# Side-chain changes in a minibinder against a TetR/AcrR family regulator

Target, a TetR/AcrR family transcriptional regulator from Eubacteriales: MNENDLRVIKTLEAVESSFLDMLEELPFEKITVRELSRRAKINTGTFYLHFQNIDDLHDRLIQVFLDKFIASMDYFPLFLTQPEQFLDKLKDTIHQNLDHCCRLFRHRDMSLSEPYLIKLLTKKIYESCPLENSRENDIRLEAVLTSLLHMNLKYDQECPEIIQKVFSDMIRGLF

Starting binder, 64 residues: SVKEAFKLVKKIPRDSPEGKELQRELLEILMKEAKKEGDEELYRRIAFFFLRRQVLGDDDDDDQ

The site spans target residues I94 to E114, including the R106–D109 loop, and a helical stretch from L149 to E158. Binder helix 3 lies across both segments, while helix 2 meets target D99, C102 and R106.

All structures, and all effects of changes on binding, are computed rather than measured. Each variant is made from and compared with the parent, the best design so far. Residues belong to the binder unless marked as the target's.

## Variant 1: E28A, K35F

E28 forms a salt bridge with target R106, and K35 another with target D99. The two changes together: no change in predicted binding. A28 still touches target R106, while F35 has no stable partner. Neither bridge seems essential, although new packing by R24, F50 and Q54 may compensate. The parent stays.

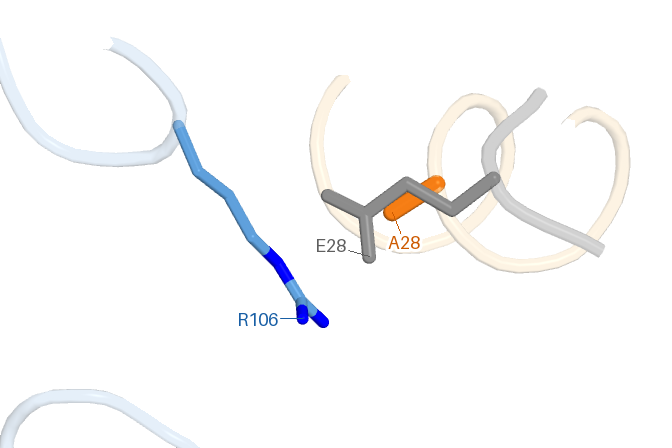
E28A beside target R106, with the old side chain gray, the new one orange and target residues blue. Each close-up shows one of several predicted models, with close polar atoms joined by dashes; the discussion ignores those that don't recur across predictions.

## Variant 2: E28L, V55Y

E28 pairs with target R106, and V55 rests on target M110 and L153. Annotation for this pair: predicted to enhance affinity. Y55 keeps the valine's contacts, adds target S111 and L149, and hydrogen-bonds to target E114. L28 lies against target R106, whose salt bridge passes to E25. Tyrosine plausibly fills a hydrophobic hollow with a polar rim, though its effect is not isolated. Both changes carry forward.

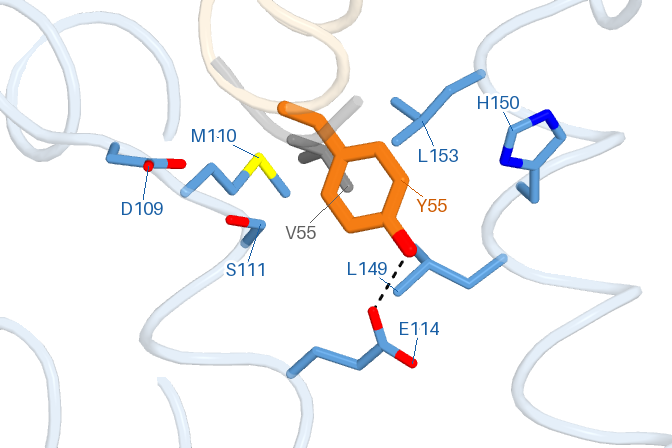
V55Y among target M110, S111, E114, L149 and L153.

## Variant 3: L56M

L56 sits against target H150. With L56M, the modelled binder appears to bind more tightly. M56 touches the same residue, so the contacts do not explain the gain; the flexible, unbranched methionine may simply fit the ring better. M56 joins the parent.

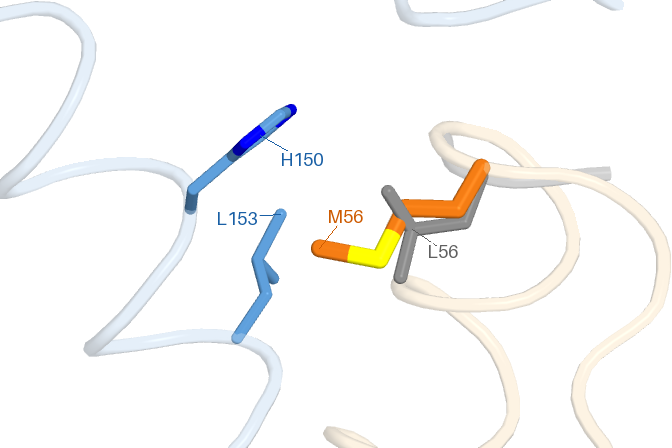
L56M near target H150 and L153.

## Variant 4: M31R, K35Y, D62H

M31 contacts target C102, K35 grazes target D99, and D62 has no regular partner. Bottom line on these changes: poorer predicted binding. R31 keeps target C102 and forms salt bridges with target E24 and D99, H62 reaches target K154, and Y35 makes no lasting contact. The new bridges may not repay the cost of partly burying a charge, but any of the changes could be responsible. None is kept.

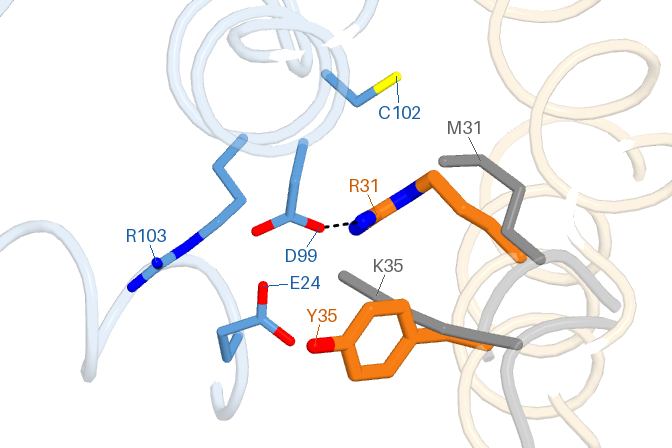
M31R and K35Y with target E24, D99, C102 and R103.

## Variant 5: A47L, Y55V

A47 lies against target L98, while Y55 spans target M110 to L153 across the site and bonds to target E114. A47L with Y55V: a much worse binder by prediction. No reliable bound arrangement emerges. Valine was compatible with docking in the starting design, so crowding by L47 may compound the loss of the tyrosine. The parent stands.

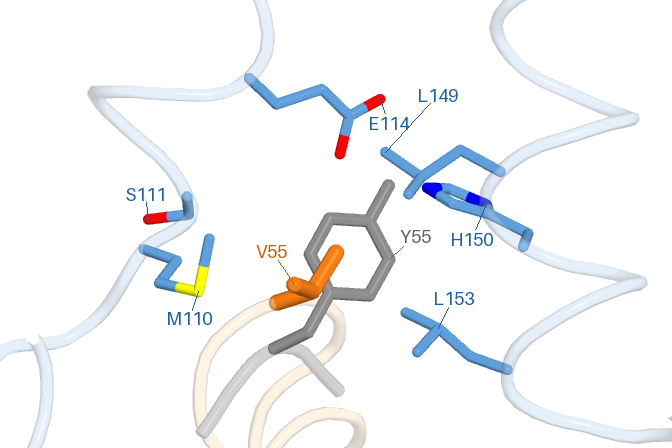
Y55V with target M110, E114, L149, H150 and L153.

## Variant 6: D63Y

D63, in the binder's tail, sits near the similarly charged target E158. Annotation for D63Y: computed as affinity-neutral. Y63 and R52 both settle against target K154. Relieving the repulsion seems to be worth little, perhaps because the tail is mobile and exposed to water. The change is dropped.

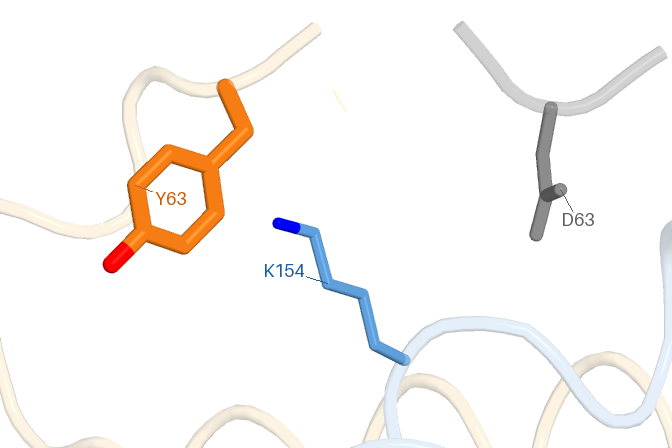
D63Y beside target K154, with the old binder laid onto the new pose.

## Variant 7: F50V, Y55I, M56T

F50 covers target C102 and R106, Y55 occupies the hollow by target E114, and M56 meets target H150. With all three changed, the binder is predicted to bind far less tightly. V50 keeps only target C102, I55 keeps only target M110 and L153, and T56 disengages. These shorter, β-branched residues probably leave gaps, and valine and threonine also suit helices poorly. The parent is retained.

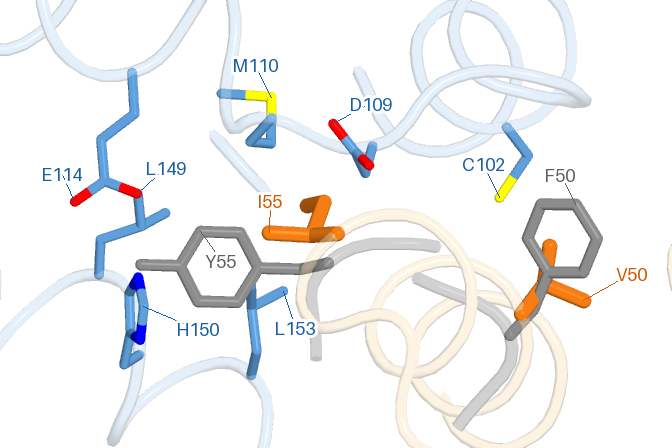
Y55I and F50V with target C102, M110, E114 and L153.

## Variant 8: E25D, R45H

E25 pairs with target R106, and R45 leans on target Q157. Bottom line on E25D and R45H: predicted binding unaffected. D25 preserves the salt bridge and H45 the packing, which suggests some freedom in side-chain length at both positions. Neither is adopted.

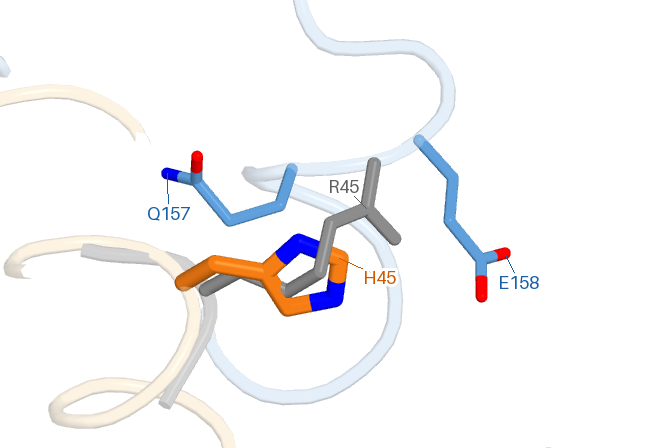
R45H near target Q157 and E158.

## Variant 9: E21Y, M31D, Y43A

E21 has no stable contact, M31 touches target C102, and Y43 hydrogen-bonds to target D99, including its backbone. The three changes: a worse binder in the model. Y21 and A43 have no steady partners, and D31 gives up target C102 while placing a negative charge near target D99. Repulsion and lost hydrogen bonds are both plausible causes. The parent stays.

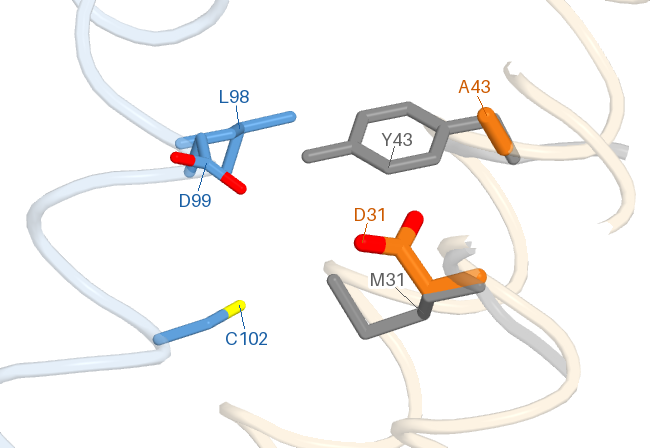
Y43A and M31D with target L98, D99 and C102.

## Variant 10: F48V, L51E

F48 nestles among target I94, H95, L98, L153, D156 and Q157, and L51 against target C101, C102 and M110. Annotation for the pair: strongly affinity-reducing, as predicted. The binder cannot be placed with confidence. Removing a ring and putting a carboxylate on a nonpolar surface probably disrupts the center of the interface, though the two effects cannot be separated. Both are discarded.

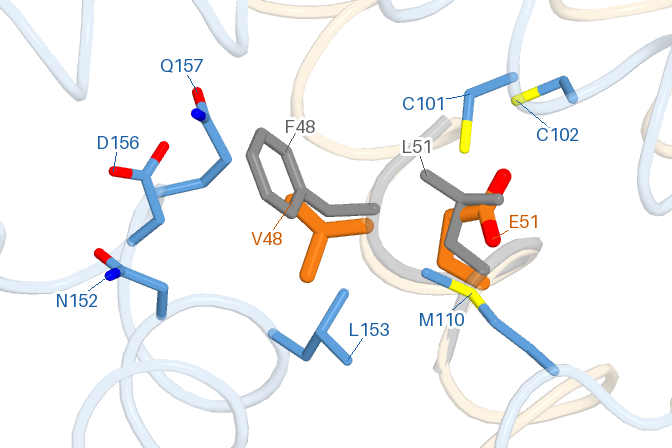
F48V and L51E laid onto the earlier design's pose, near target C101, C102, M110 and L153.

## Variant 11: R45N, F48W

R45 touches target Q157, and F48 fills the space between target H95, L98 and L153. With R45N and F48W, the binder appears in the model to bind less tightly. N45 only brushes target Q157. W48 loses target H95 but gains target N152 and a hydrogen bond to target D156. The larger ring may sit awkwardly despite that bond, or N45 may weaken the helix. The parent is unchanged.

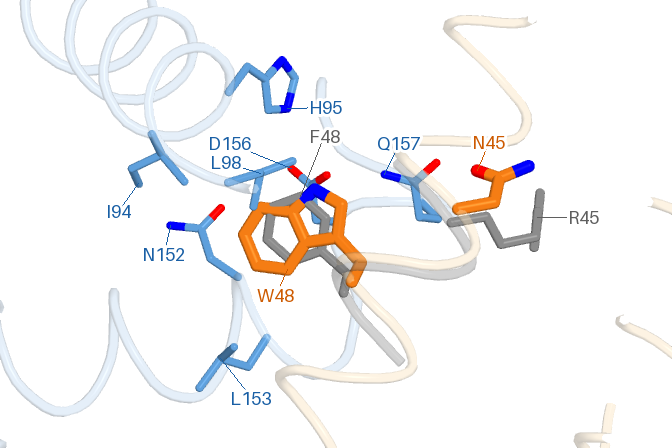
F48W and R45N with target H95, L98, N152, D156 and Q157.

## Variant 12: Q54H

Q54 hydrogen-bonds to the backbone of target F105, R106 and R108, and its own backbone bonds to that of target M110. Bottom line on Q54H: computed binding about the same. H54 retains the bond to target R108 and rests on target D109, while R24 gains a bond to target H107. The loop seems to accept alternative polar contacts. Q54 stays.

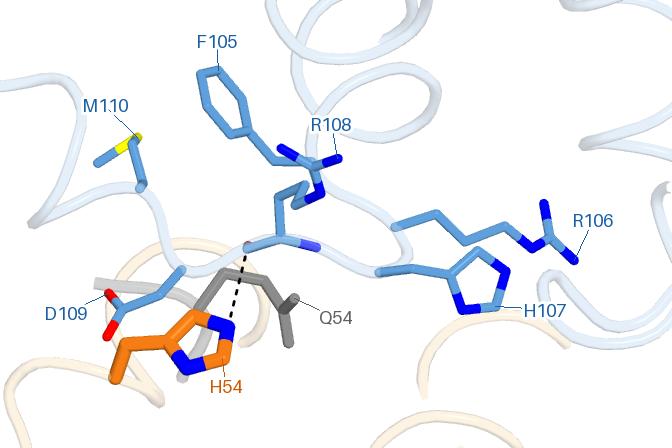
Q54H beside target F105 through M110.

## Variant 13: F50E, R52G

F50 lies on target C102 and R106, and R52 skims target L153 and K154. F50E with R52G: a far worse predicted binder. E50 has no stable contact, and G52 only grazes target L153. E25 loses its salt bridge, and Q54 its bonds to target F105 and R106. The ring may support this whole corner, although glycine could also loosen helix 3. Neither change is kept.

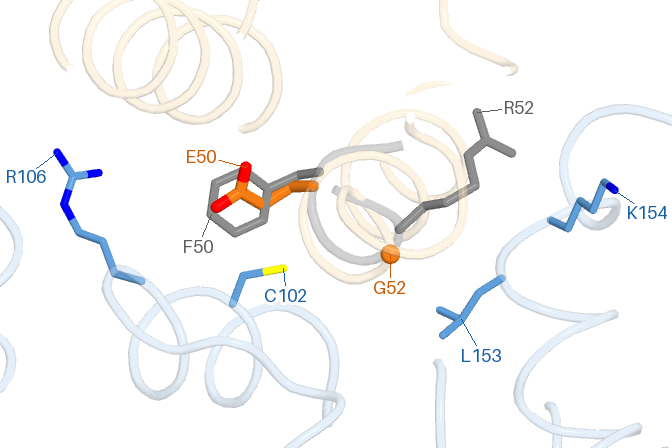
F50E and R52G with target C102, R106, L153 and K154.

## Variant 14: R24K, L28F, D62Y

R24 bonds to the backbone of target R106, L28 touches that same arginine, and D62 is unengaged. Annotation for the set: expected to enhance affinity. K24 lets go, F28 spreads across target E24, R103 and R106, and Y62 meets target K154. An aromatic face suits the flat groups and aliphatic stems of arginines, so F28 is a plausible contributor, as is Y62. All three enter the parent.

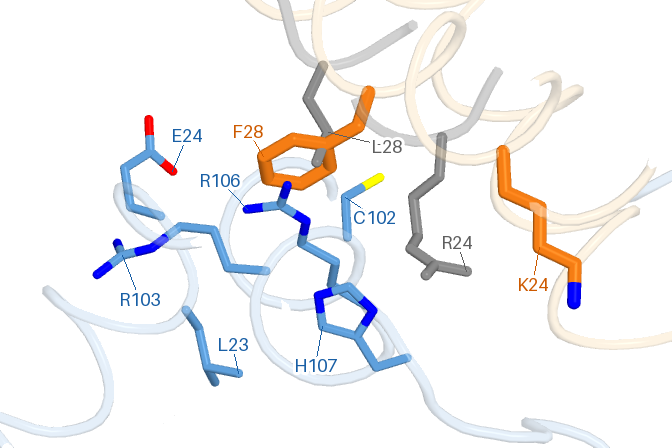
L28F and R24K with target E24, R103, R106 and H107.

## Variant 15: K24R

K24 has no lasting target contact. With K24R, the binder is predicted to bind just as tightly. The restored arginine finds no steady partner either, which suggests that the previous gain comes from F28, Y62 or both. K24 remains.

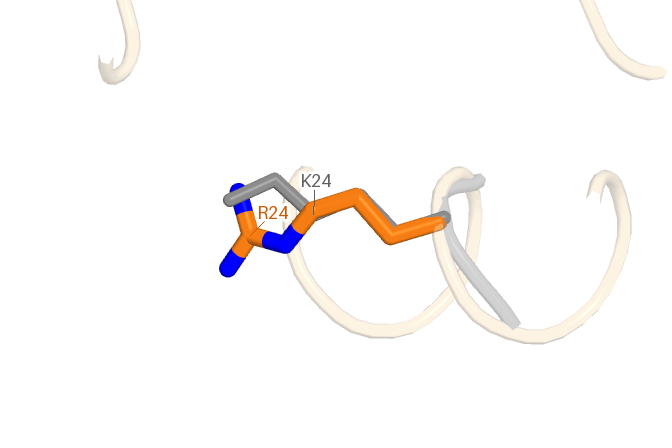
K24R, with no target residue close enough to be drawn.

## Variant 16: E21N, E25A, L51K

E21 brushes target H107, E25 pairs with target R106, and L51 sits on target C101, C102 and M110. Bottom line on this set: much poorer predicted binding. The model yields no dependable complex. As in variant 10, position 51 becomes charged, so this nonpolar patch probably rejects either sign, though both variants carry other changes. The parent stands.

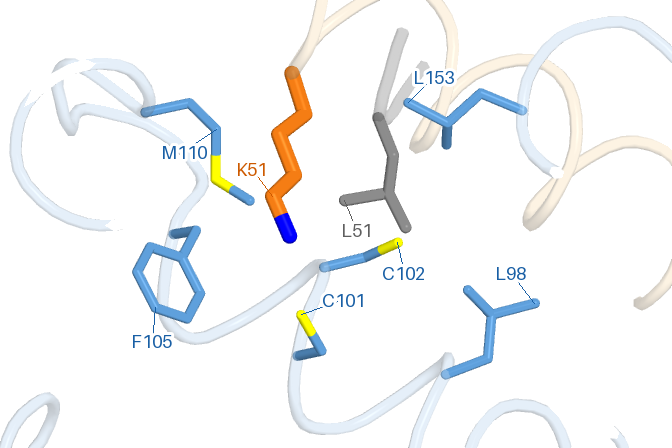
L51K among target L98, C101, C102, F105, M110 and L153.

## Variant 17: E25Q, R44Q, R45E

E25 bridges to target R106, R44 lies along target H95 and L98, and R45 touches target Q157. These changes together: a worse binder, as computed. Q25 loses the bridge, Q44 keeps its packing and adds a bond to target H95, and E45 still meets target Q157. K35's salt bridge to target D99 passes to K32. The lost pairing at 25, or reduced positive charge near the target's acidic D156 and E158, may be responsible. Nothing carries forward.

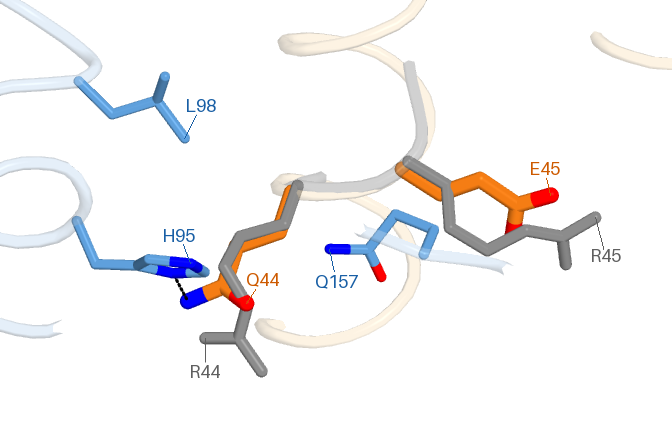
R44Q and R45E with target H95, L98 and Q157.

## Variant 18: F48Y, Q64D

F48 contacts target I94, H95, L98, L153 and D156, while the terminal Q64 has no fixed partner. Annotation for F48Y and Q64D: affinity-enhancing in the model. Y48 packs against target H95, L98 and L153 and hydrogen-bonds to the histidine. D64 lies near target E158, an unpromising pairing of like charges. The new hydroxyl is therefore the likelier cause, though it is not tested alone. Both changes are kept.

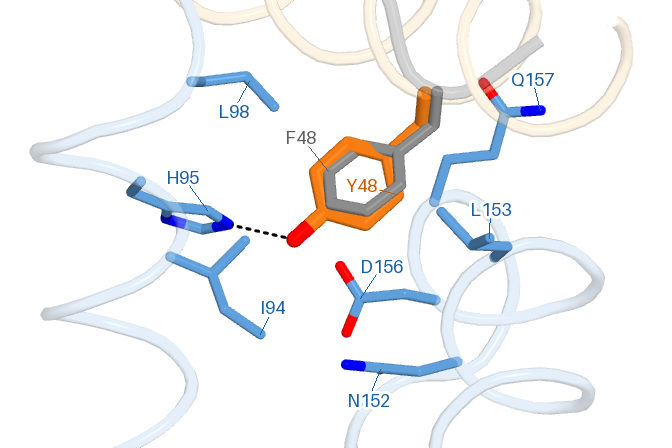
F48Y among target I94, H95, L98, L153 and D156.

## Variant 19: E4A, K24R, Q54R

E4 and K24 make no stable contacts, and Q54 bonds to the backbone of target F105, R108 and M110. With these changes, the modelled binder appears to bind just as tightly. A4 and R24 remain unengaged. R54 keeps the glutamine's bonds and adds others, including a salt bridge with target D109. The cost of ordering and desolvating a long side chain may cancel the benefit. The parent stays.

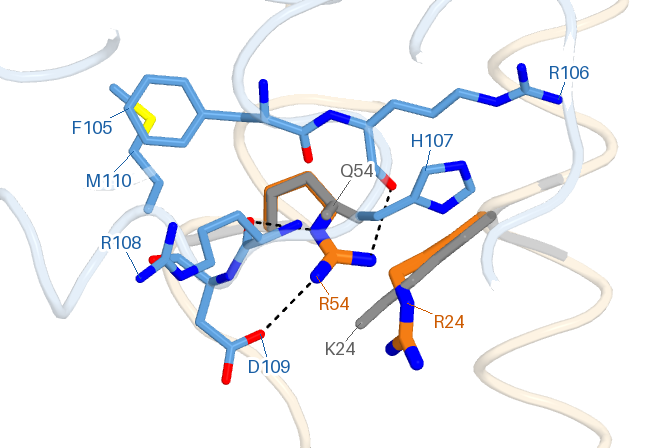
Q54R and K24R with target F105 through M110.

## The final design and what the target favors

Variant 18 is the best design overall and is predicted to bind far better than the start, with a confidently modelled interface. It carries R24K, E28F, F48Y, V55Y, L56M, D62Y and Q64D.

Final sequence: SVKEAFKLVKKIPRDSPEGKELQKELLFILMKEAKKEGDEELYRRIAYFFLRRQYMGDDDDYDD

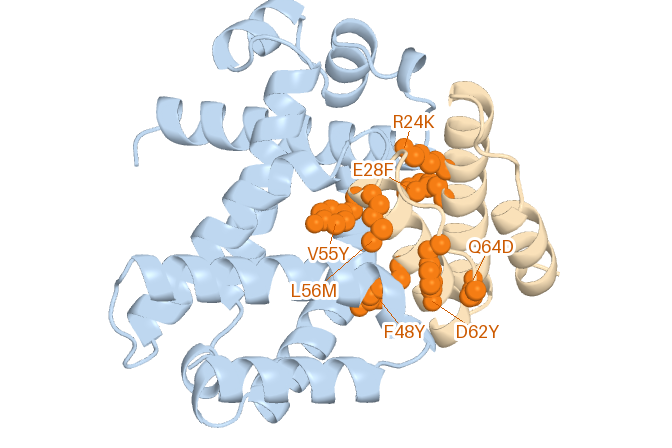
The final complex, with the target pale blue, the binder pale orange and side chains that differ from the start as orange spheres.

The predictions favor a hydrophobic face on helix 3 with hydrogen bonds at its edges, although most positions are judged from combined changes. At its center are a small A47 against target L98, an aromatic F50 over target C102 and R106, and a nonpolar L51 against target C101, C102 and M110. Tyrosines at 48 and 55 combine packing with bonds to target H95 and E114, respectively. Methionine at 56, against target H150, is the only predicted gain traced to a single change.

Around this core, the models favor an aromatic residue at 28, an uncharged M31, Y43 against target D99, an acid at 25 for target R106, and possibly tyrosine at 62. Position 54 accepts glutamine, histidine or arginine, each able to donate a hydrogen bond to the target's loop backbone. The changes tried at 4, 24 and 63 seem to matter little.

The predictions disfavor designs with charge at 31, 50 or 51, smaller side chains at 48, 50, 55 or 56, or extra bulk in the form of L47 or W48. Added salt bridges do not reliably improve predicted binding; the gains more often accompany side chains that fit the target's surface while leaving the nonpolar core intact.